Designing a nanobody against a YdhG-like domain

How can one protein surface satisfy a site that mixes greasy, charged and nearly bare patches? On this YdhG-like domain-containing protein from Hyphomonadaceae, a nanobody faces a helix with small side chains, strands carrying lysine and glutamate, and loops with tryptophan and proline. It must cover the nonpolar parts without leaving buried charges or backbone groups unpaired.

Target: MSKAALAAPTVEAAFDAFPPPARAYLLQLRGLILTTAQETQGVGPLTETLKWGEPAYLTAATKSGTTIRLGWKPAAPNTAQLLVHCSTTLVNDWRERYADKLAFSGTRAIDLDITAPLPRAELAHCIAMALTYHARKPAK

Starting nanobody: DVQLQESGGGLVQAGGSLRLSCAASGSISSFGFVGWWRQAPGKEREFVARIDREGDIYLADSVKGRFTISIDSAENTLALQMNRLKPEDTAVYYCFAINEDVYWGQGTQVTVSS

Co-folded model of the target and the binder:
């Protein structure tokens, strides 16, 4: 069974451009994003696409959240990244809750060690926060 | 709407060198990733190398140390310098560029004779 059976050919090509260990890890993370979206009220179906060549997950139907991107950099070969827009408060909010369990870069990224198991519970919560980011914000 | 055109392929003896070039109709440095894939007869496409818009380079293990990828911003071209070529490097080489969609060139043949 191809792990790319559910992804559009363009998104499949982006995953295939990651090294195999990073690709395998990022596909697990993709699965968690999709499952979390299904299990989180108000998120609806995600749009899977590319942003700047990176796999990206949008709440285009409901507009409930912010875009999640998946990344990897050759300078840190054992680190995969879950990325959000730098203008959100998400990384700061996540850091307040998970500083002892997750690593972060700036205001944009969760840094994930691809040699360790995916921290599913912590990530599912962070993903749900991202996918409901706009729906959770107080009215102005 | 983006057009990619490869050049520089040909026949070369093992141990030799070739330089592939890829010209783009749009600004090549504005893509998220640009790079090279190859396909040998009867095999699936194999990733070779990519460079992102921040200049970070990833080379497949099979070509690391032998191939170099670069962008010439003045000429708006992507290049692949291939040194110490082996018969196993024989393939059609495709330029690619990725942003919100994936664009491919038509390919250029590289043949390495033993």
């Amino acid at each position: 069974m191809s792990k790319a059976a559910l992804a559009a050919p363009t998104v499949e090509a982006a995953f295939d451009a990651f090294p195999p260990p990073a690709r395998a890890y990022l596909l697990q993370l993709r699965g968690l994003i999709l499952t979390t979206a299904q299990e989180t009220q108000g998120v609806g179906p995600l749009t899977e696409t590319l942003k700047w060549g990176e796999p990206a997950y949008l709440t285009a139907a409901t507009k409930s959240g912010t875009t999640i991107r998946l990344g990897w950099k050759p300078a840190a070969p054992n680190t995969a990244q879950l990325l959000v827009h730098c203008s959100t408060t998400l990384v700061n909010d996540w850091r307040e809750r998970y500083a002892d369990k997750l690593a972060f870069s700036g205001t944009r990224a969760i840094d994930l060690d691809i040699t360790a198991p995916l921290p599913r519970a912590e990530l599912a919560h962070c993903i749900a926060m991202a996918l409901t980011y706009h729906a959770r914000k107080p009215a102005k | 709407d983006v057009q990619l055109q490869e050049s520089g392929g040909g026949l070369v003896q093992a141990g030799g060198s070739l330089r592939l070039s890829c010209a783009a109709s749009g600004s090549i440095s504005s893509f998220g990733f640009v790079g090279w894939w190859r396909q040998a007869p009867g095999k699936e496409r194999e990733f070779v190398a990519r460079i992102d818009r921040e200049g970070d380079i990833y080379l497949a293990d099979s070509v690391k140390g032998r191939f170099t990828i670069s962008i010439d911003s003045a000429e708006n071209t992507l290049a692949l310098q291939m040194n110490r070529l082996k018969p196993e490097d024989t393939a059609v080489y495709y330029c690619f560029a990725i942003n919100e969609d994936v664009y491919w060139g038509q390919g250029t043949q590289v043949t390495v004779s033993s």

Residues are numbered sequentially along each chain, without an antibody numbering scheme. Every structure and effect here comes from a computed model of the interface, and none is measured. Each mutant is compared with its parent, the best design so far, and all mutations are in the nanobody.

1. Is the F31→Y mutant worth synthesizing for tighter binding? Probably not, as predicted binding is about the same. F31 in CDR1 only grazes target W52, and tyrosine makes no lasting contact. The added hydroxyl apparently finds nothing useful to do, so the parent stays.

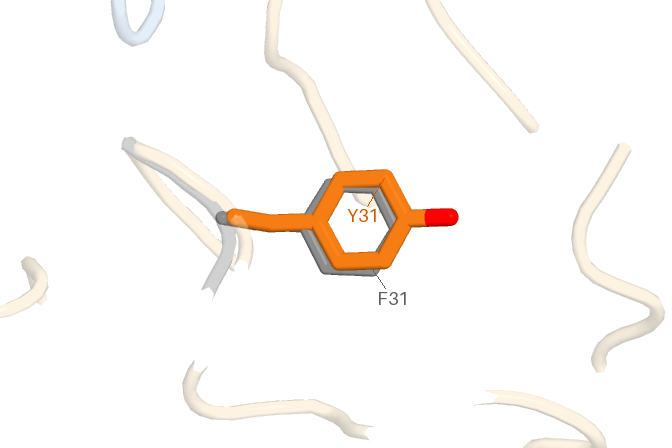
F31→Y, with no target residue near enough to draw; in the close-ups, old side chains are gray, new ones orange and target residues blue. Dashes in these pictures mark polar contacts in a single prediction; some don't hold up in repeat predictions, and the text doesn't count them.

2. Is R50→S a neutral change? No, it is predicted to be very detrimental. R50 in CDR2 hydrogen-bonds to the backbone of A17 in the target helix. Serine is probably too short to reach that far, and the model can no longer place the nanobody reliably.

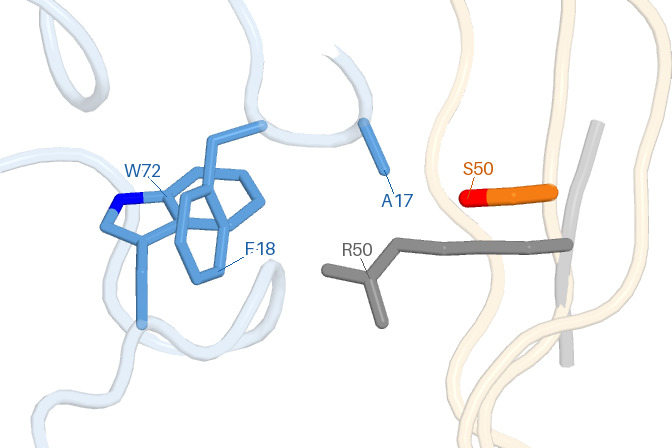
R50→S beside target A17, F18 and W72.

3. Does F33→M/V102→L compromise binding relative to the parent? Yes, severely, according to the prediction. F33 in CDR1 lies against target G53 and E54, while V102 in CDR3 rests on target T10. Both replacements remain hydrophobic, yet no dependable complex emerges. This pair alone cannot show which mutation is responsible.

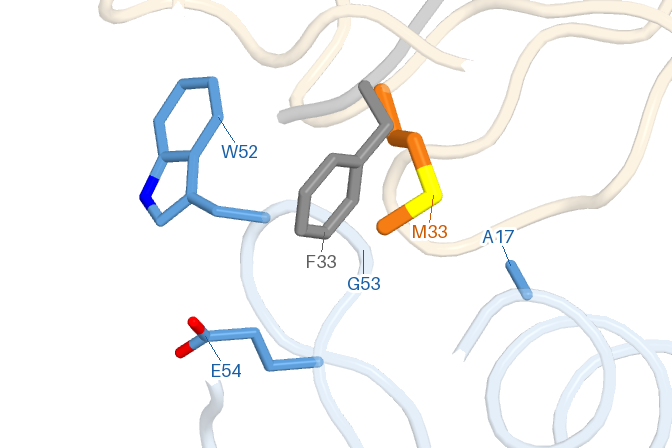
F33→M beside target A17, W52, G53 and E54.

4. Would F33→H be worth making? No, it is expected to bind far worse. Target G53 has no side chain, so a flat ring like that of F33 can lie close to its backbone. Histidine is flat too, but smaller and more polar, and leaves the docking uncertain. Together with the methionine mutant, this suggests a need for a broad, nonpolar ring.

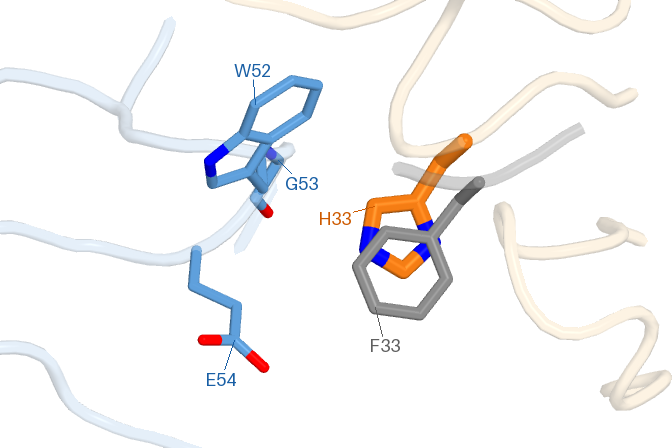
F33→H beside target W52, G53 and E54.

5. Is R53→E/D56→S neutral for binding? No, the model finds it highly damaging and gives no trustworthy pose. In CDR2, R53 leans on target W52, and D56 forms a salt bridge with target K73 while touching P74. Arginine suits a tryptophan face better than glutamate does, and serine cannot form a salt bridge, so either loss could matter.

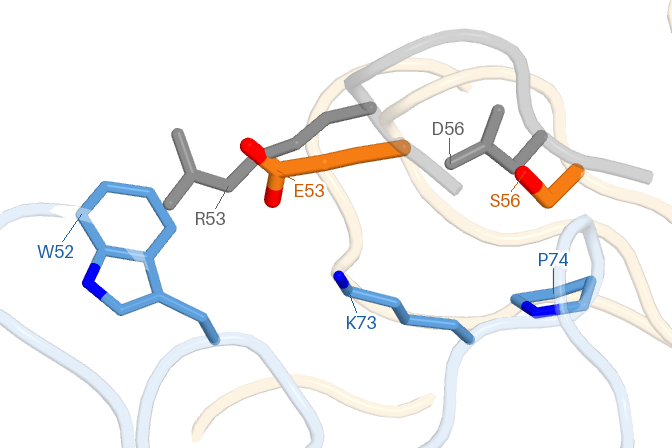
R53→E/D56→S beside target W52, K73 and P74.

6. Does Y58→V weaken binding? Yes, the predicted loss is large. Y58 in CDR2 fits against target P19 and W72, both natural partners for an aromatic ring. Valine probably cannot span that surface, and the mutant has no convincing placement.

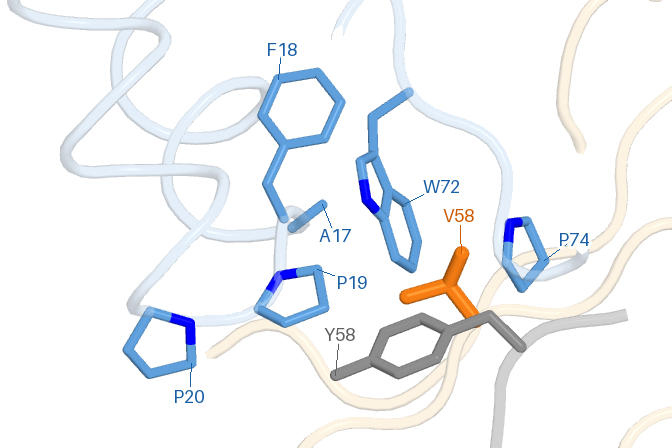
Y58→V beside target A17, F18, P19, P20, W72 and P74.

7. Is G32→D/R53→S a candidate for synthesis? No, computed binding is much poorer, with the orientation unresolved. G32 in CDR1 just brushes target W52 and G53, where aspartate may add unwelcome bulk and charge. Serine also gives up the long side chain that R53 lays on target W52. Both mutants that replace R53 fare badly, although neither changes it alone.

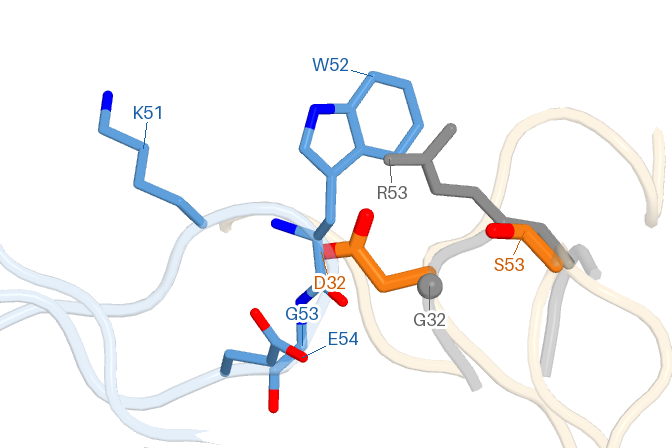
G32→D/R53→S laid onto the parent's pose, with target K51, W52, G53 and E54.

8. Does I57→T/D101→N leave binding unchanged? No, it is predicted to be detrimental. Position 57 in CDR2 skims target P74 with either side chain. D101 in CDR3 has a marginal contact with target T10 that asparagine does not keep. Such small differences do not explain the decline.

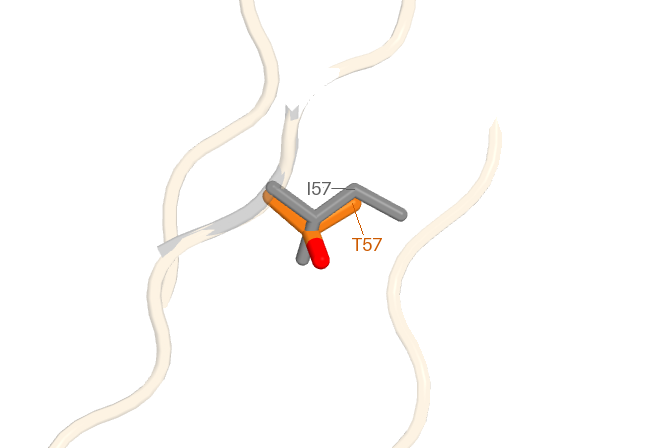
I57→T, with no target residue close enough to draw.

9. Does F31→L cost any affinity? Yes, in the model it does. Leucine gives up the faint contact with target W52, and there are losses nearby. Nanobody F33 leaves target E54, and nanobody N99 loses both its packing on target W52 and a hydrogen bond to that residue's backbone. Since tyrosine is tolerated, an aromatic ring at 31 may help hold the neighboring loops in position.

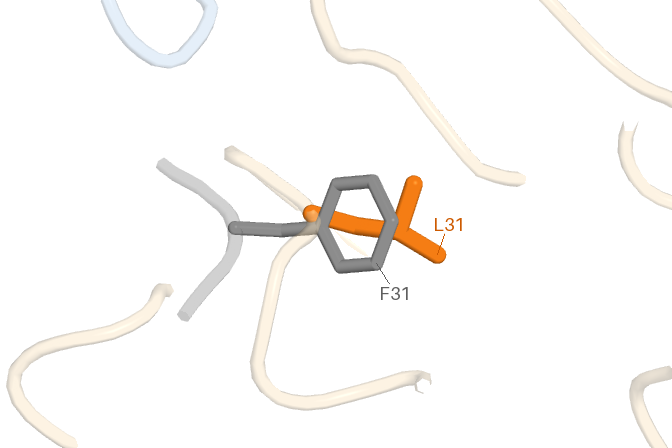
F31→L, with no target residue within drawing range.

10. Should D52→S/E100→S be made in pursuit of tighter binding? No, it is expected to bind worse. D52 in CDR2 pairs with target K73, and E100 in CDR3 with target K51. Both salt bridges vanish: S52 has no stable partner and S100 only grazes target L50. Lost charge pairing is the likely cause, though the share of each is unknown.

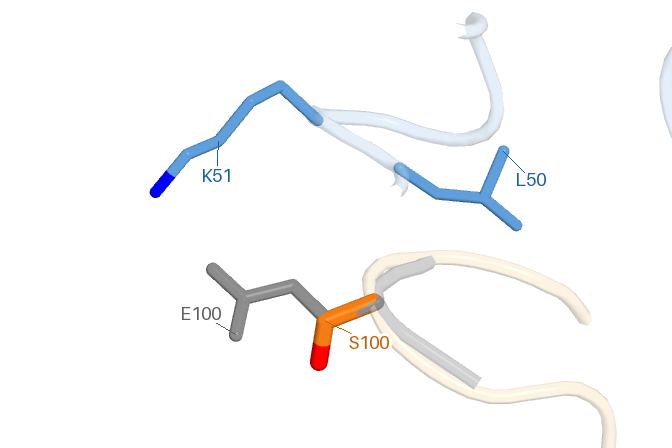
E100→S beside target L50 and K51.

11. Is D101→T/V102→L a neutral change? No, it is predicted to be beneficial, and this mutant becomes the parent. T101 makes no steady contact, while L102 sits on target T10 as valine did. The longer side chain may cover T10 better, but the contacts do not settle which mutation helps. Leucine's acceptability here also points to F33→M as the likelier problem in mutant 3.

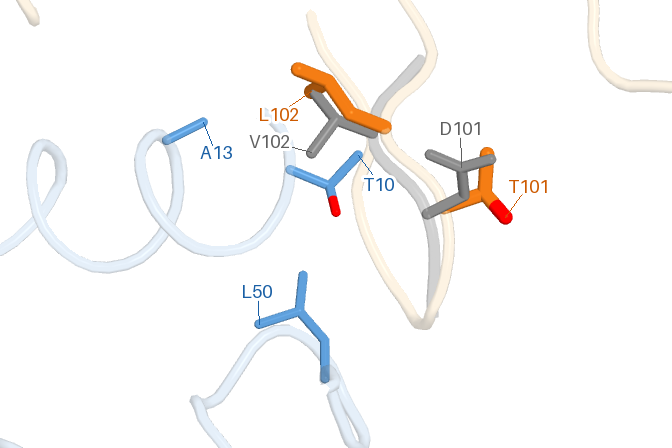
D101→T/V102→L beside target T10, A13 and L50.

12. Does L102→P compromise binding relative to this parent? Yes, predicted binding falls. Proline still meets target T10, but the nanobody's framework residue W37 loses its contact with target D16. Proline restricts the backbone and removes an amide hydrogen, which may shift how the nanobody sits against the helix. Leucine is retained.

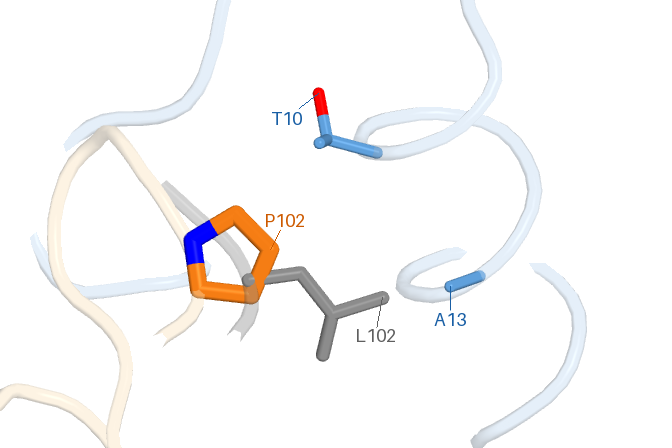
L102→P beside target T10 and A13.

13. Is R50→F/E54→H worth synthesizing? No, it is predicted to bind far worse, and no reliable arrangement is found. Phenylalanine has bulk but cannot donate the hydrogen bond that R50 makes to the backbone of target A17. Histidine removes the charge that pairs nanobody E54, in CDR2, with target K73. The serine result at 50 makes the loss of arginine a plausible cause, without clearing E54→H.

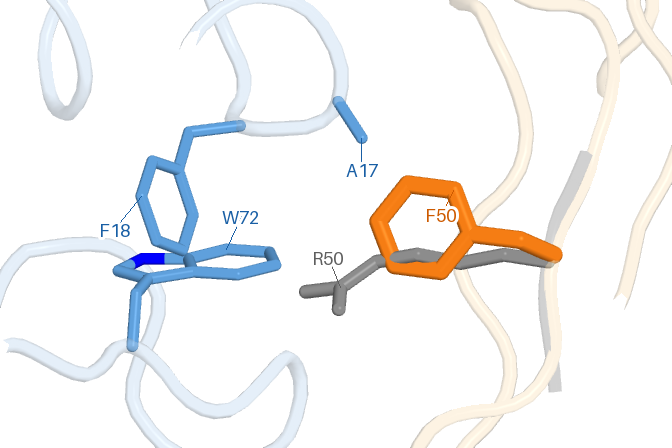
R50→F laid onto the parent's pose, with target A17, F18 and W72.

14. Is I57→Q/I98→S neutral? No, the model favors it, and both mutations carry forward. Q57 skims target P74 much as isoleucine did. In CDR3, I98 presses on target L50 and G53, whereas serine only brushes these and W52. Meanwhile, nanobody N99 gains a backbone-to-backbone hydrogen bond with target W52, E100 packs against target K51, and W37 reaches target A13. A smaller residue at 98 may let CDR3 settle closer, but neither mutation is tested alone.

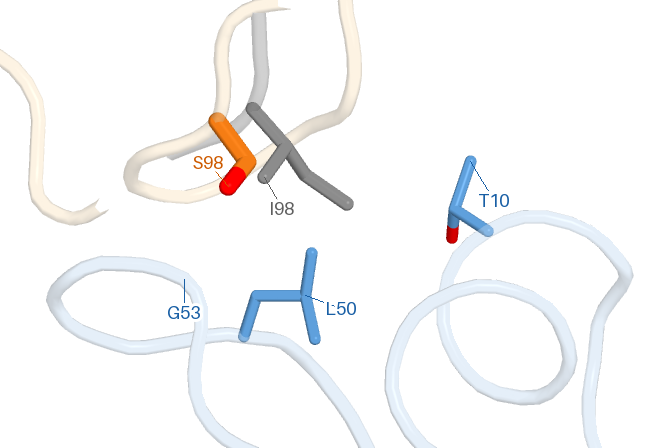
I98→S beside target T10, L50 and G53.

15. Does L102→I compromise binding? No, it is a predicted improvement and is kept. Isoleucine preserves the contact with target T10 and adds one with target L50. The two side chains are isomers, so shape is the likely explanation: branching nearer the backbone, with more reach than valine, appears to fit between the target's helix and strand.

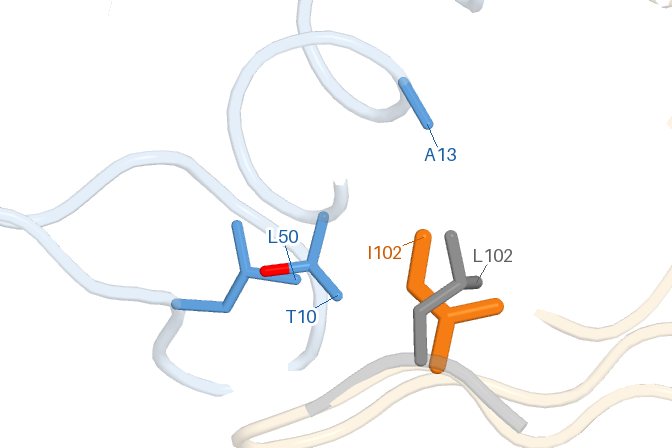
L102→I beside target T10, A13 and L50.

The best design overall is mutant 15, which carries I57→Q/I98→S/D101→T/V102→I relative to the start. Its interface is modelled with confidence, and its predicted binding is far better than that of the starting nanobody.

Final nanobody: DVQLQESGGGLVQAGGSLRLSCAASGSISSFGFVGWWRQAPGKEREFVARIDREGDQYLADSVKGRFTISIDSAENTLALQMNRLKPEDTAVYYCFASNETIYWGQGTQVTVSS

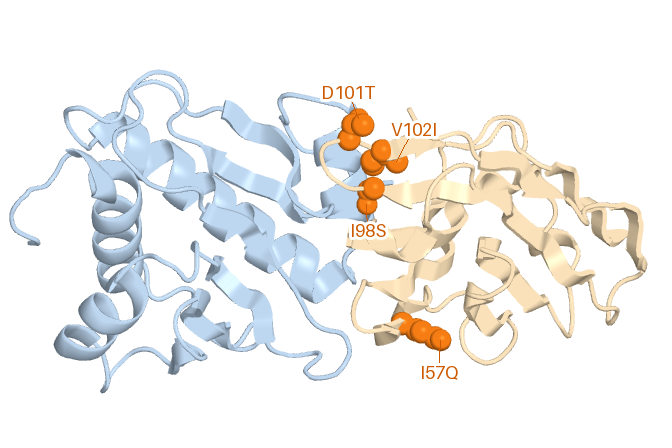
The whole final complex, with the target pale blue, the nanobody pale orange and side chains that differ from the start as orange spheres.

What, then, does this target want? The predictions most clearly favor three nanobody side chains: a long hydrogen-bond donor, R50, for the backbone of target A17; a nonpolar ring, F33, over target G53 and E54; and an aromatic Y58 against target F18, P19 and W72. Framework W37 and F47 cover the target helix, though neither is varied here.

In CDR3, the models favor backbone pairing of N99 with target W52 and G53, an acidic E100 for target K51, and isoleucine at 102 against target T10 and L50. Nanobody R53 on target W52 and D56 on target P74 look worth keeping, and Q57, S98 and T101 belong to favorable combinations, but all these are tested only in pairs. The early salt bridges from CDR2 to target K73 are absent from the final model, so their importance is less certain.

The predictions argue against shortening nanobody residues 50 or 58, replacing F33 with methionine or histidine, giving up the aromatic ring at 31, removing the acids at 52 and 100 together, or putting proline at 102.